# Minibinder design against a bacterial plasmid stabilization protein

The target is a plasmid stabilization protein from bacteria.

Target sequence: MKFRIEKSFARDVDKIYDKRVLKKLRTIISMFEKVETIYEIPHVKKMEGYNTYYRIKISDYRLGIEMISTKEAILVRFLHRKDIYKYFPRKKQK

Starting binder sequence: MSYDEKFSQFPEAARRVVRELPGASRREKYRAFRRLVEKAFPGLSDRLARKLFDIFADAAEDAQ

Predicted complex (target, then binder):
Amino acid sequence: MKFRIEKSFARDVDKIYDKRVLKKLRTIISMFEKVETIYEIPHVKKMEGYNTYYRIKISDYRLGIEMISTKEAILVRFLHRKDIYKYFPRKKQK
Amino acid sequence: MSYDEKFSQFPEAARRVVRELPGASRREKYRAFRRLVEKAFPGLSDRLARKLFDIFADAAEDAQ
């Protein structure tokens, strides 16, 4: 499966110093290279109220993902479970 | 759609380095990765570049 990253993902990762969390993130990203669908990745859930947004549980962190097709994902955010839902996949009001 | 073309090159750069330098050391692969992403993101910190390399190089090697 193809994947890309956003600037926000890179910034989120830059703020994480816990090597165990980063190692688990690497494992999940390695799975993206091998899987055909996002549902093959453990602990994946579709975000309530949205068609293309998912999150993956990684320890106390959440990986926020936008599926732009069935075969291509964008890694958008990687935040602690207490923070992820404040910022992802929040849509701006009109 | 939220897409940052500058950051989209990081996974690709790691795949390229892993594919093109199969006998190189991890240090050599990182230096090659750094040179590729520096053009797209001048001033990228070594800390962030190392984290992104570690994440995407492992993914690329597993895919080979």

All structures and binding effects described here are computed predictions, not measurements.

## The target's I29 patch and N-terminal strand

As a result of I55W, predicted affinity decreases, and the starting design remains the running best. I55, on binder helix 3, rests against target R26 and I29. The tryptophan variant has no reliable modelled placement, so the cause is uncertain, but the indole may be too bulky for this site.

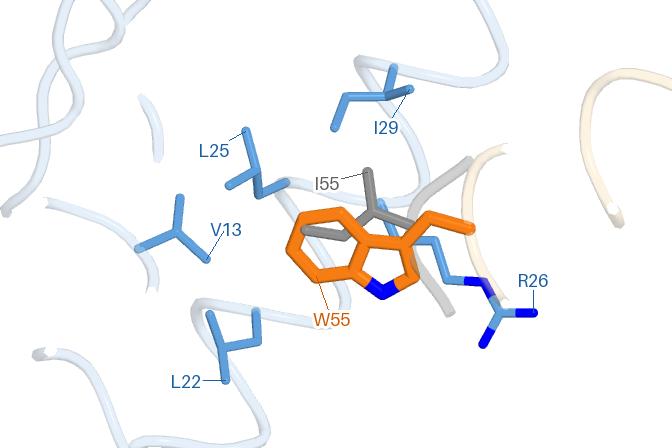
I55W beside target V13, L22, L25, R26 and I29, with the old side chain gray, the new one orange and target residues blue. Throughout, dashed lines are the polar contacts of just the one model drawn; the discussion ignores those that don't recur across predictions.

The P11K mutation compromises predicted affinity and is dropped. P11, on binder helix 1, lies against target F3. Lysine keeps that contact, and binder Y3 gains one with target E6, so the contacts do not explain the loss. A compact proline may suit an aromatic neighbor better than a flexible, charged chain does.

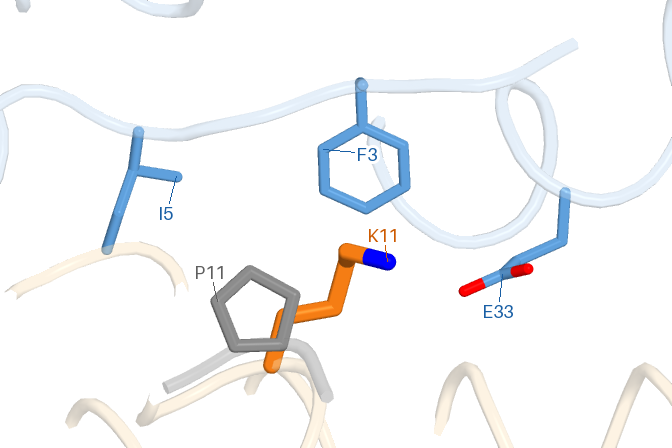
P11K with target F3, I5 and E33.

Introducing F7Y into the binder increases its predicted affinity, and this variant becomes the running best. The helix 1 phenylalanine touches target I5, K7 and A10. Tyrosine keeps these and adds target E6, while binder P11 now reaches target I5. The ring probably preserves the nonpolar fit, with a hydroxyl that suits the polar surroundings.

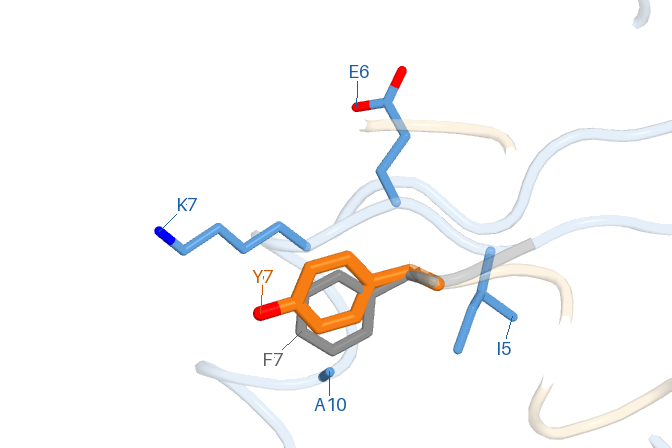
F7Y with target I5, E6, K7 and A10.

## Binder helix 3 and its neighbors

The binder with Y3W, L48D and A59L is a far weaker predicted hit than the running best, and is set aside. Before the change, binder Y3 hydrogen-bonds to target K7, binder L48 touches target D14, and binder A59 sits against target I29 and S30. Afterwards the complex cannot be modelled with confidence. Repulsion between the new aspartate and target D14 is plausible, as is crowding at binder position 59, but neither is isolated.

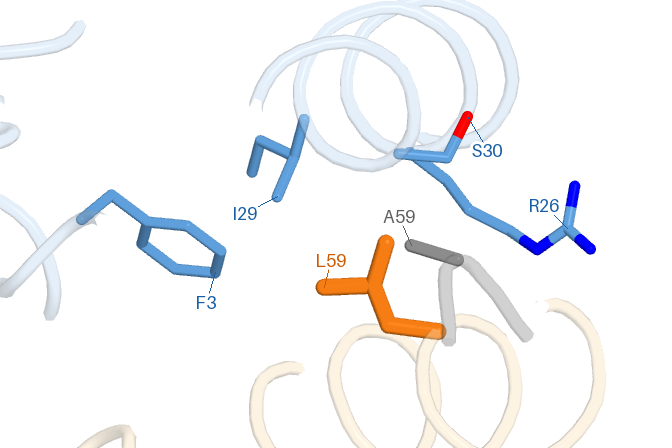
A59L with target F3, R26, I29 and S30.

As a result of K51G, A59G and A63I together, predicted affinity falls sharply, and none is kept. Binder K51 hydrogen-bonds to the backbone of target V13, D14 and I16, which a glycine cannot reach in the same way. A59G removes the methyl facing target I29 and S30, and A63I adds bulk beside target E33 and K34. With no dependable pose, the loss cannot be divided among them.

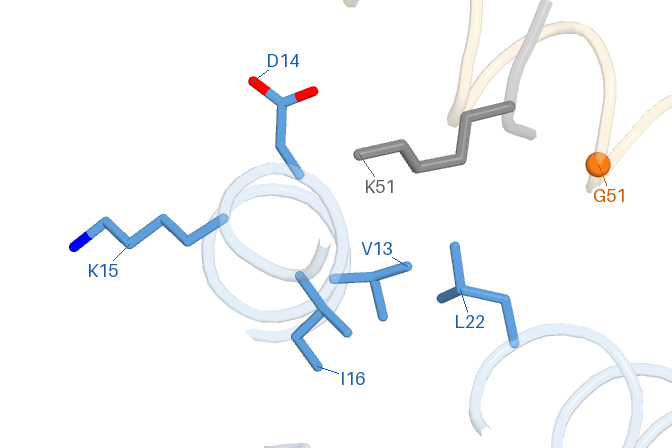
K51G with target V13, D14, K15, I16 and L22.

The A63T mutation lowers predicted affinity and is not retained. Near the end of binder helix 3, alanine and threonine both touch target E33 and K34, so the contacts offer no explanation. Threonine's branched side chain is generally less favorable in a helix, which may contribute.

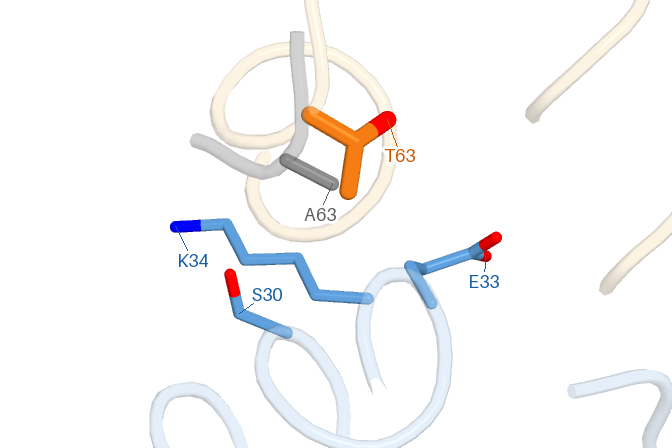
A63T with target S30, E33 and K34.

Introducing P11D, D58E and A59S greatly decreases the binder's predicted affinity, so the running best stands. Binder P11 covers target F3 and I5, binder D58 forms a salt bridge with target R26, and binder A59 meets target I29 and S30. The variant finds no settled position on the target. D58E preserves charge, whereas the other two put polar groups against hydrophobic residues, a possible but unproven cause.

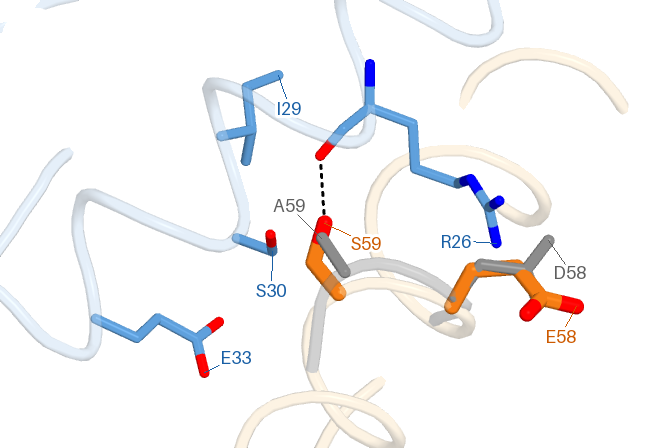
A59S and D58E with target R26, I29, S30 and E33.

The binder with F56Y is a much weaker predicted hit than the running best, and is discarded. Binder F56 nestles among target F3, I5 and I29, and the tyrosine variant yields no trustworthy complex. The same added hydroxyl helps at binder position 7, but here the neighbors are all hydrophobic and probably leave it without room or a hydrogen-bond partner.

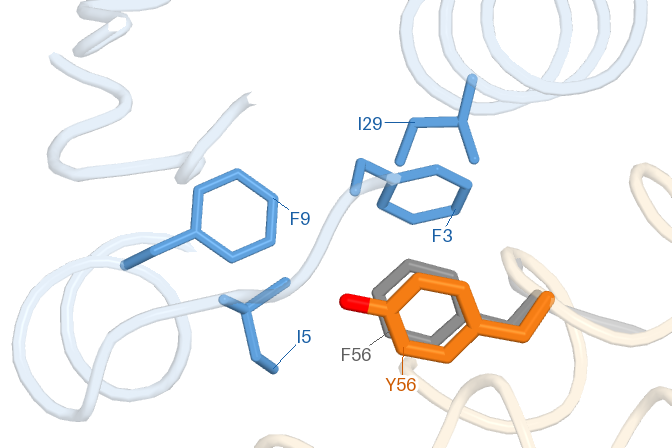
F56Y with target F3, I5, F9 and I29.

As a result of A59K, predicted affinity decreases, and alanine stays. The lysine forms a salt bridge with target E33 but gives up the contacts with target I29 and S30. Binder A63 loses target E33 and K34, binder I55 gains target V13, and the binder's own R26 comes close to the like-charged target R26. The longer chain seems to disturb the seating of helix 3 more than the salt bridge can repay.

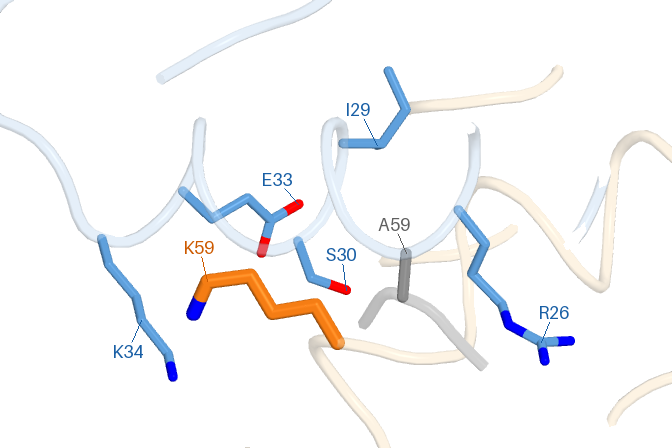
A59K with target R26, I29, S30, E33 and K34.

The I55N mutation severely compromises predicted affinity and is dropped. In the running best, binder I55 only grazes target V13, L22, L25, R26 and I29. The asparagine variant cannot be placed reliably, but a polar amide is probably a poor match for this largely hydrophobic hollow.

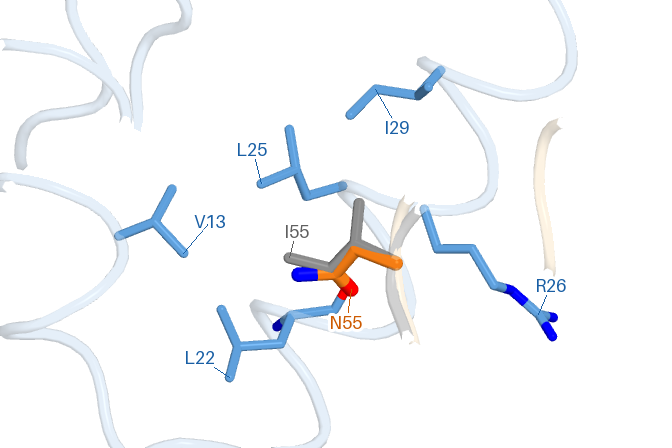
I55N, laid onto the earlier design's pose, with target V13, L22, L25, R26 and I29.

Introducing D54N leaves predicted affinity about unchanged, and the running best keeps its aspartate. Either side chain on binder helix 3 makes only glancing contact with target R26, which suggests that this charge contributes little.

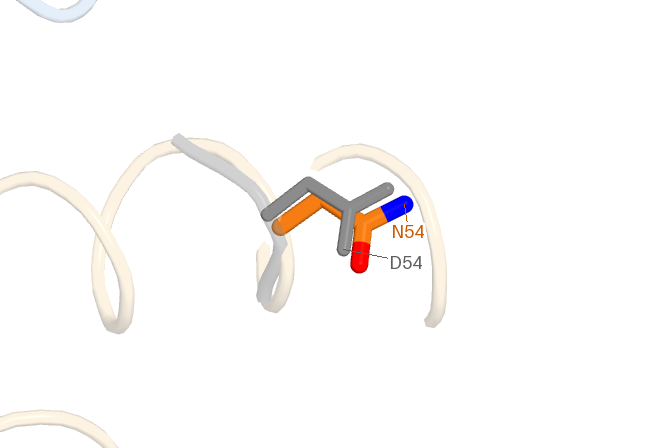
D54N, with no target residue near enough to be drawn.

## Around target A10 and D14

The binder with Y7E is a weaker predicted hit than the running best, so tyrosine stays. Glutamate still touches target I5, E6 and K7 but loses target A10. The ring's broad nonpolar face appears to matter more than an acid near target K7.

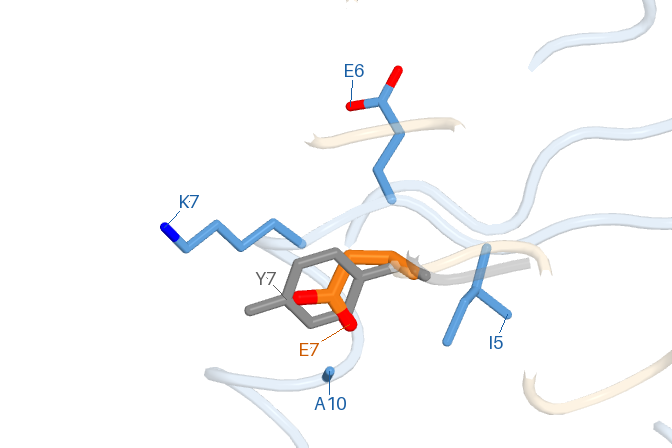
Y7E with target I5, E6, K7 and A10.

As a result of L48F, predicted affinity increases, and the variant, carrying F7Y and L48F, becomes the running best. The helix 3 leucine touches target D14, whereas phenylalanine covers both target A10 and D14. Binder F10 loses its contact with target I5, but the larger ring probably compensates by filling space above the small target alanine.

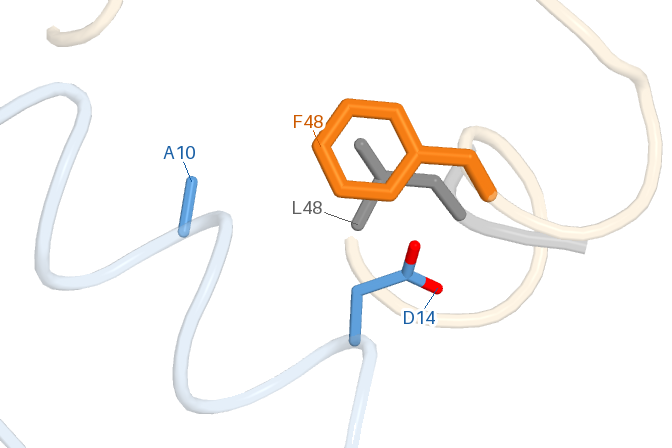
L48F with target A10 and D14.

The Y7R mutation sharply reduces predicted affinity and is not kept. Arginine only skims target I5, E6 and K7 and misses target A10. Binder R47 gains a hydrogen bond to target Y17, but binder D4 loses target E6, and binder S8 loses its hydrogen bond to the backbone of target I5. With both charges faring worse than tyrosine, the aromatic ring looks important for seating helix 1.

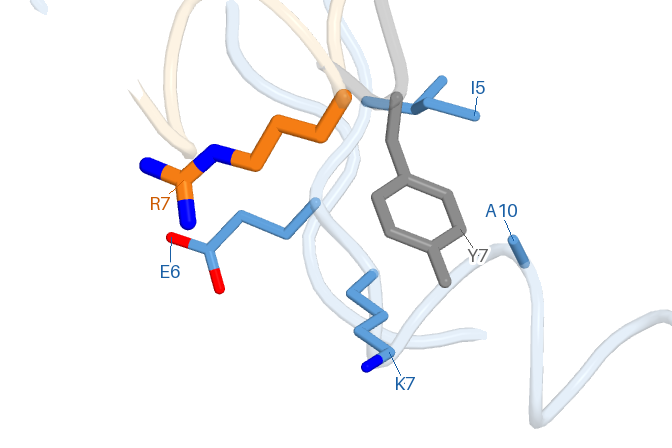
Y7R with target I5, E6, K7 and A10.

Introducing K51L greatly decreases predicted affinity, and lysine is retained. Binder K51 hydrogen-bonds to the backbone of target V13, D14 and I16 and leans on target V13, D14 and L22. Leucine touches target R26 instead, and the binder shifts: its Y7 trades target K7 and A10 for target R4, its D4 leaves target E6, and its F10 and F41 meet target I5. The lysine's amine probably anchors the pose by capping the carbonyls at the end of a target helix, which leucine cannot do.

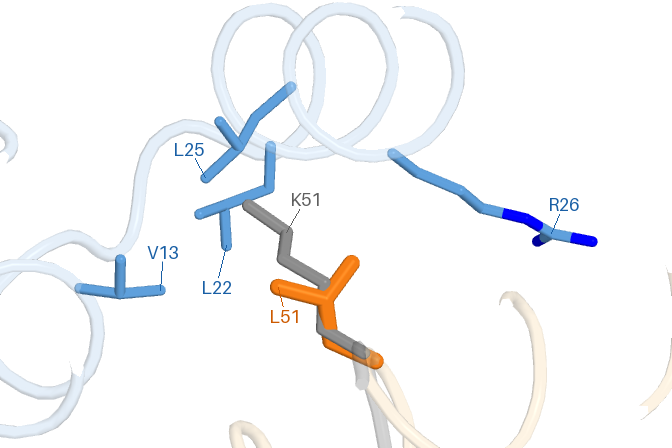
K51L, with the old binder laid onto the new pose, beside target V13, L22, L25 and R26.

## Around target R26 and S30

The binder with I55L is a far weaker predicted hit than the running best, and the variant is set aside. Leucine makes firmer contact than isoleucine with target V13, L25, R26 and I29, and binder F10 regains target I5. The local contacts therefore do not explain the drop. Binder S8 does lose its hydrogen bond to the backbone of target I5, which may signal an unfavorable adjustment across the interface.

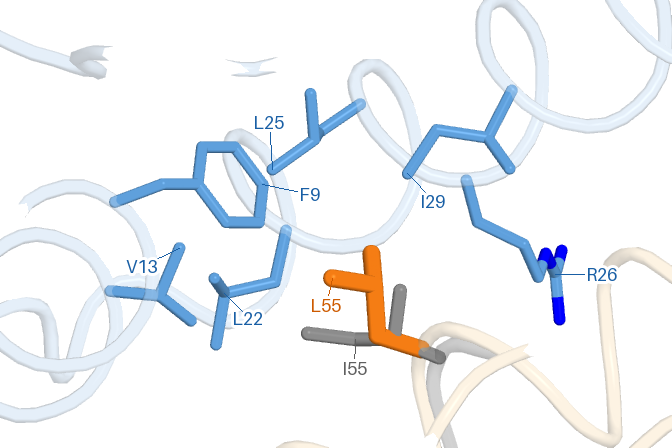
I55L with target F9, V13, L22, L25, R26 and I29.

As a result of A59T, predicted affinity drops steeply, and alanine again stays. Binder A59 fits against target I29 and S30, with a backbone hydrogen bond to target S30. Threonine touches target R26 and S30 but loses I29 and that bond. Binder A63 also loses target E33 and K34, and binder Y7 loses target E6. As with lysine, a side chain larger than a methyl seems to hold the end of helix 3 away.

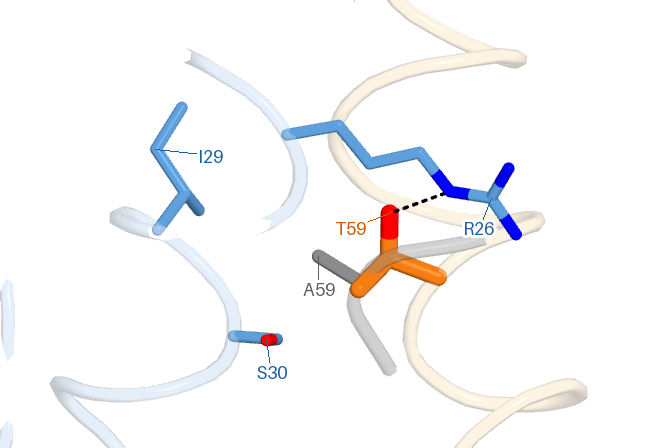
A59T with target R26, I29 and S30.

The S8T, K51E and D62Q mutations together severely compromise predicted affinity, and all are dropped. Binder S8 touches target R4 and bonds to the backbone of target I5, binder K51 holds the backbone of target V13, D14 and I16, and binder D62 brushes target S30 and K34. No credible pose emerges. Given K51L, the charge reversal beside target D14 is a likely contributor, though it is not isolated here.

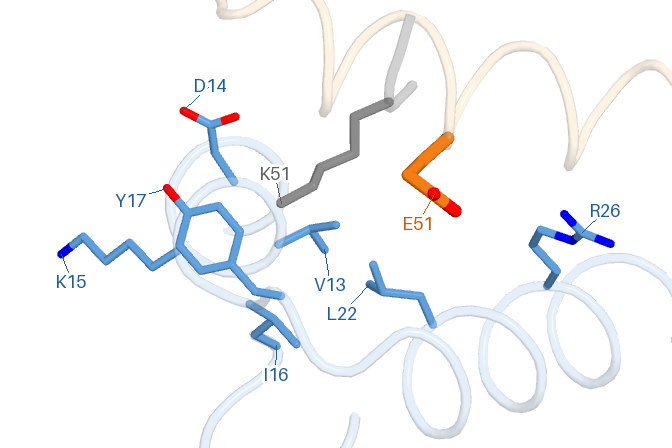
K51E with target V13, D14, K15, I16, Y17, L22 and R26.

Introducing Y3E, I55L and D62E increases predicted affinity, and this variant becomes the running best. Binder Y3 has no persistent target contact at this stage, and glutamate there lightly touches target K7. Binder L55 replaces isoleucine's loose contacts with closer packing against target F9, V13, L25, R26 and I29. Binder E62, longer than the aspartate that brushed target S30 and K34, forms a salt bridge with target R26. Since I55L alone is strongly unfavorable in the predictions, the gain appears to depend on one or both glutamates, whose effects cannot be separated.

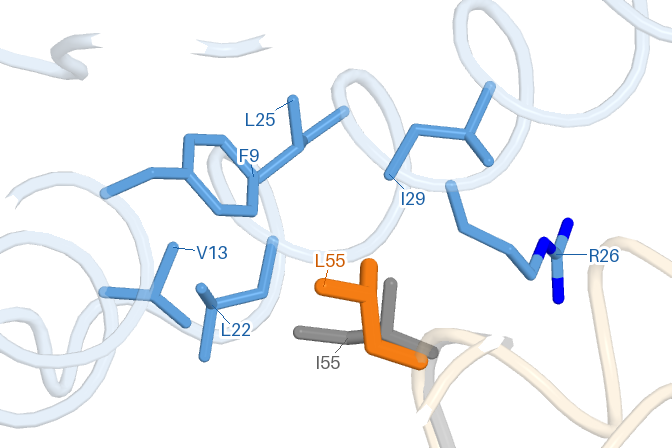
I55L with target F9, V13, L22, L25, R26 and I29.

## The whole interface

The best design overall carries Y3E, F7Y, L48F, I55L and D62E. Its predicted binding is far better than that of the start, and its interface is modelled with confidence.

Final binder sequence: MSEDEKYSQFPEAARRVVRELPGASRREKYRAFRRLVEKAFPGLSDRFARKLFDLFADAAEEAQ

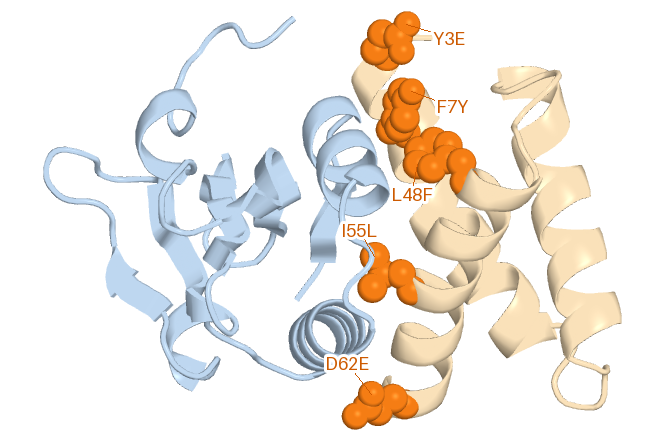
The final complex, with the target pale blue, the binder pale orange and side chains that differ from the start as orange spheres.

The predictions favor a closely fitted hydrophobic center. Binder F56 and P11 cover target F3 and I5, and binder position 55 places a medium-sized aliphatic chain among target V13, L25 and I29. Leucine is favored there only in the company of the glutamates at binder positions 3 and 62. Aromatic rings suit the area around target A10, with tyrosine at binder position 7 and phenylalanine at 48. Alanines at binder positions 59 and 63 appear to let helix 3 lie close to the target helix from I29 to K34.

Among the polar contacts, binder K51 has the clearest support, as an anchor on the backbone of target V13, D14 and I16. The final model also has binder S8 bonded to the backbone of target I5, and salt bridges from binder R15, R47 and E62 to target E33, D14 and R26 respectively, although their individual worth is untested.

The predictions disfavor replacing binder K51, putting a charge at binder position 7 or 11, adding a hydroxyl at 56, using a very bulky or polar residue at 55, and enlarging the alanine at 59 or 63.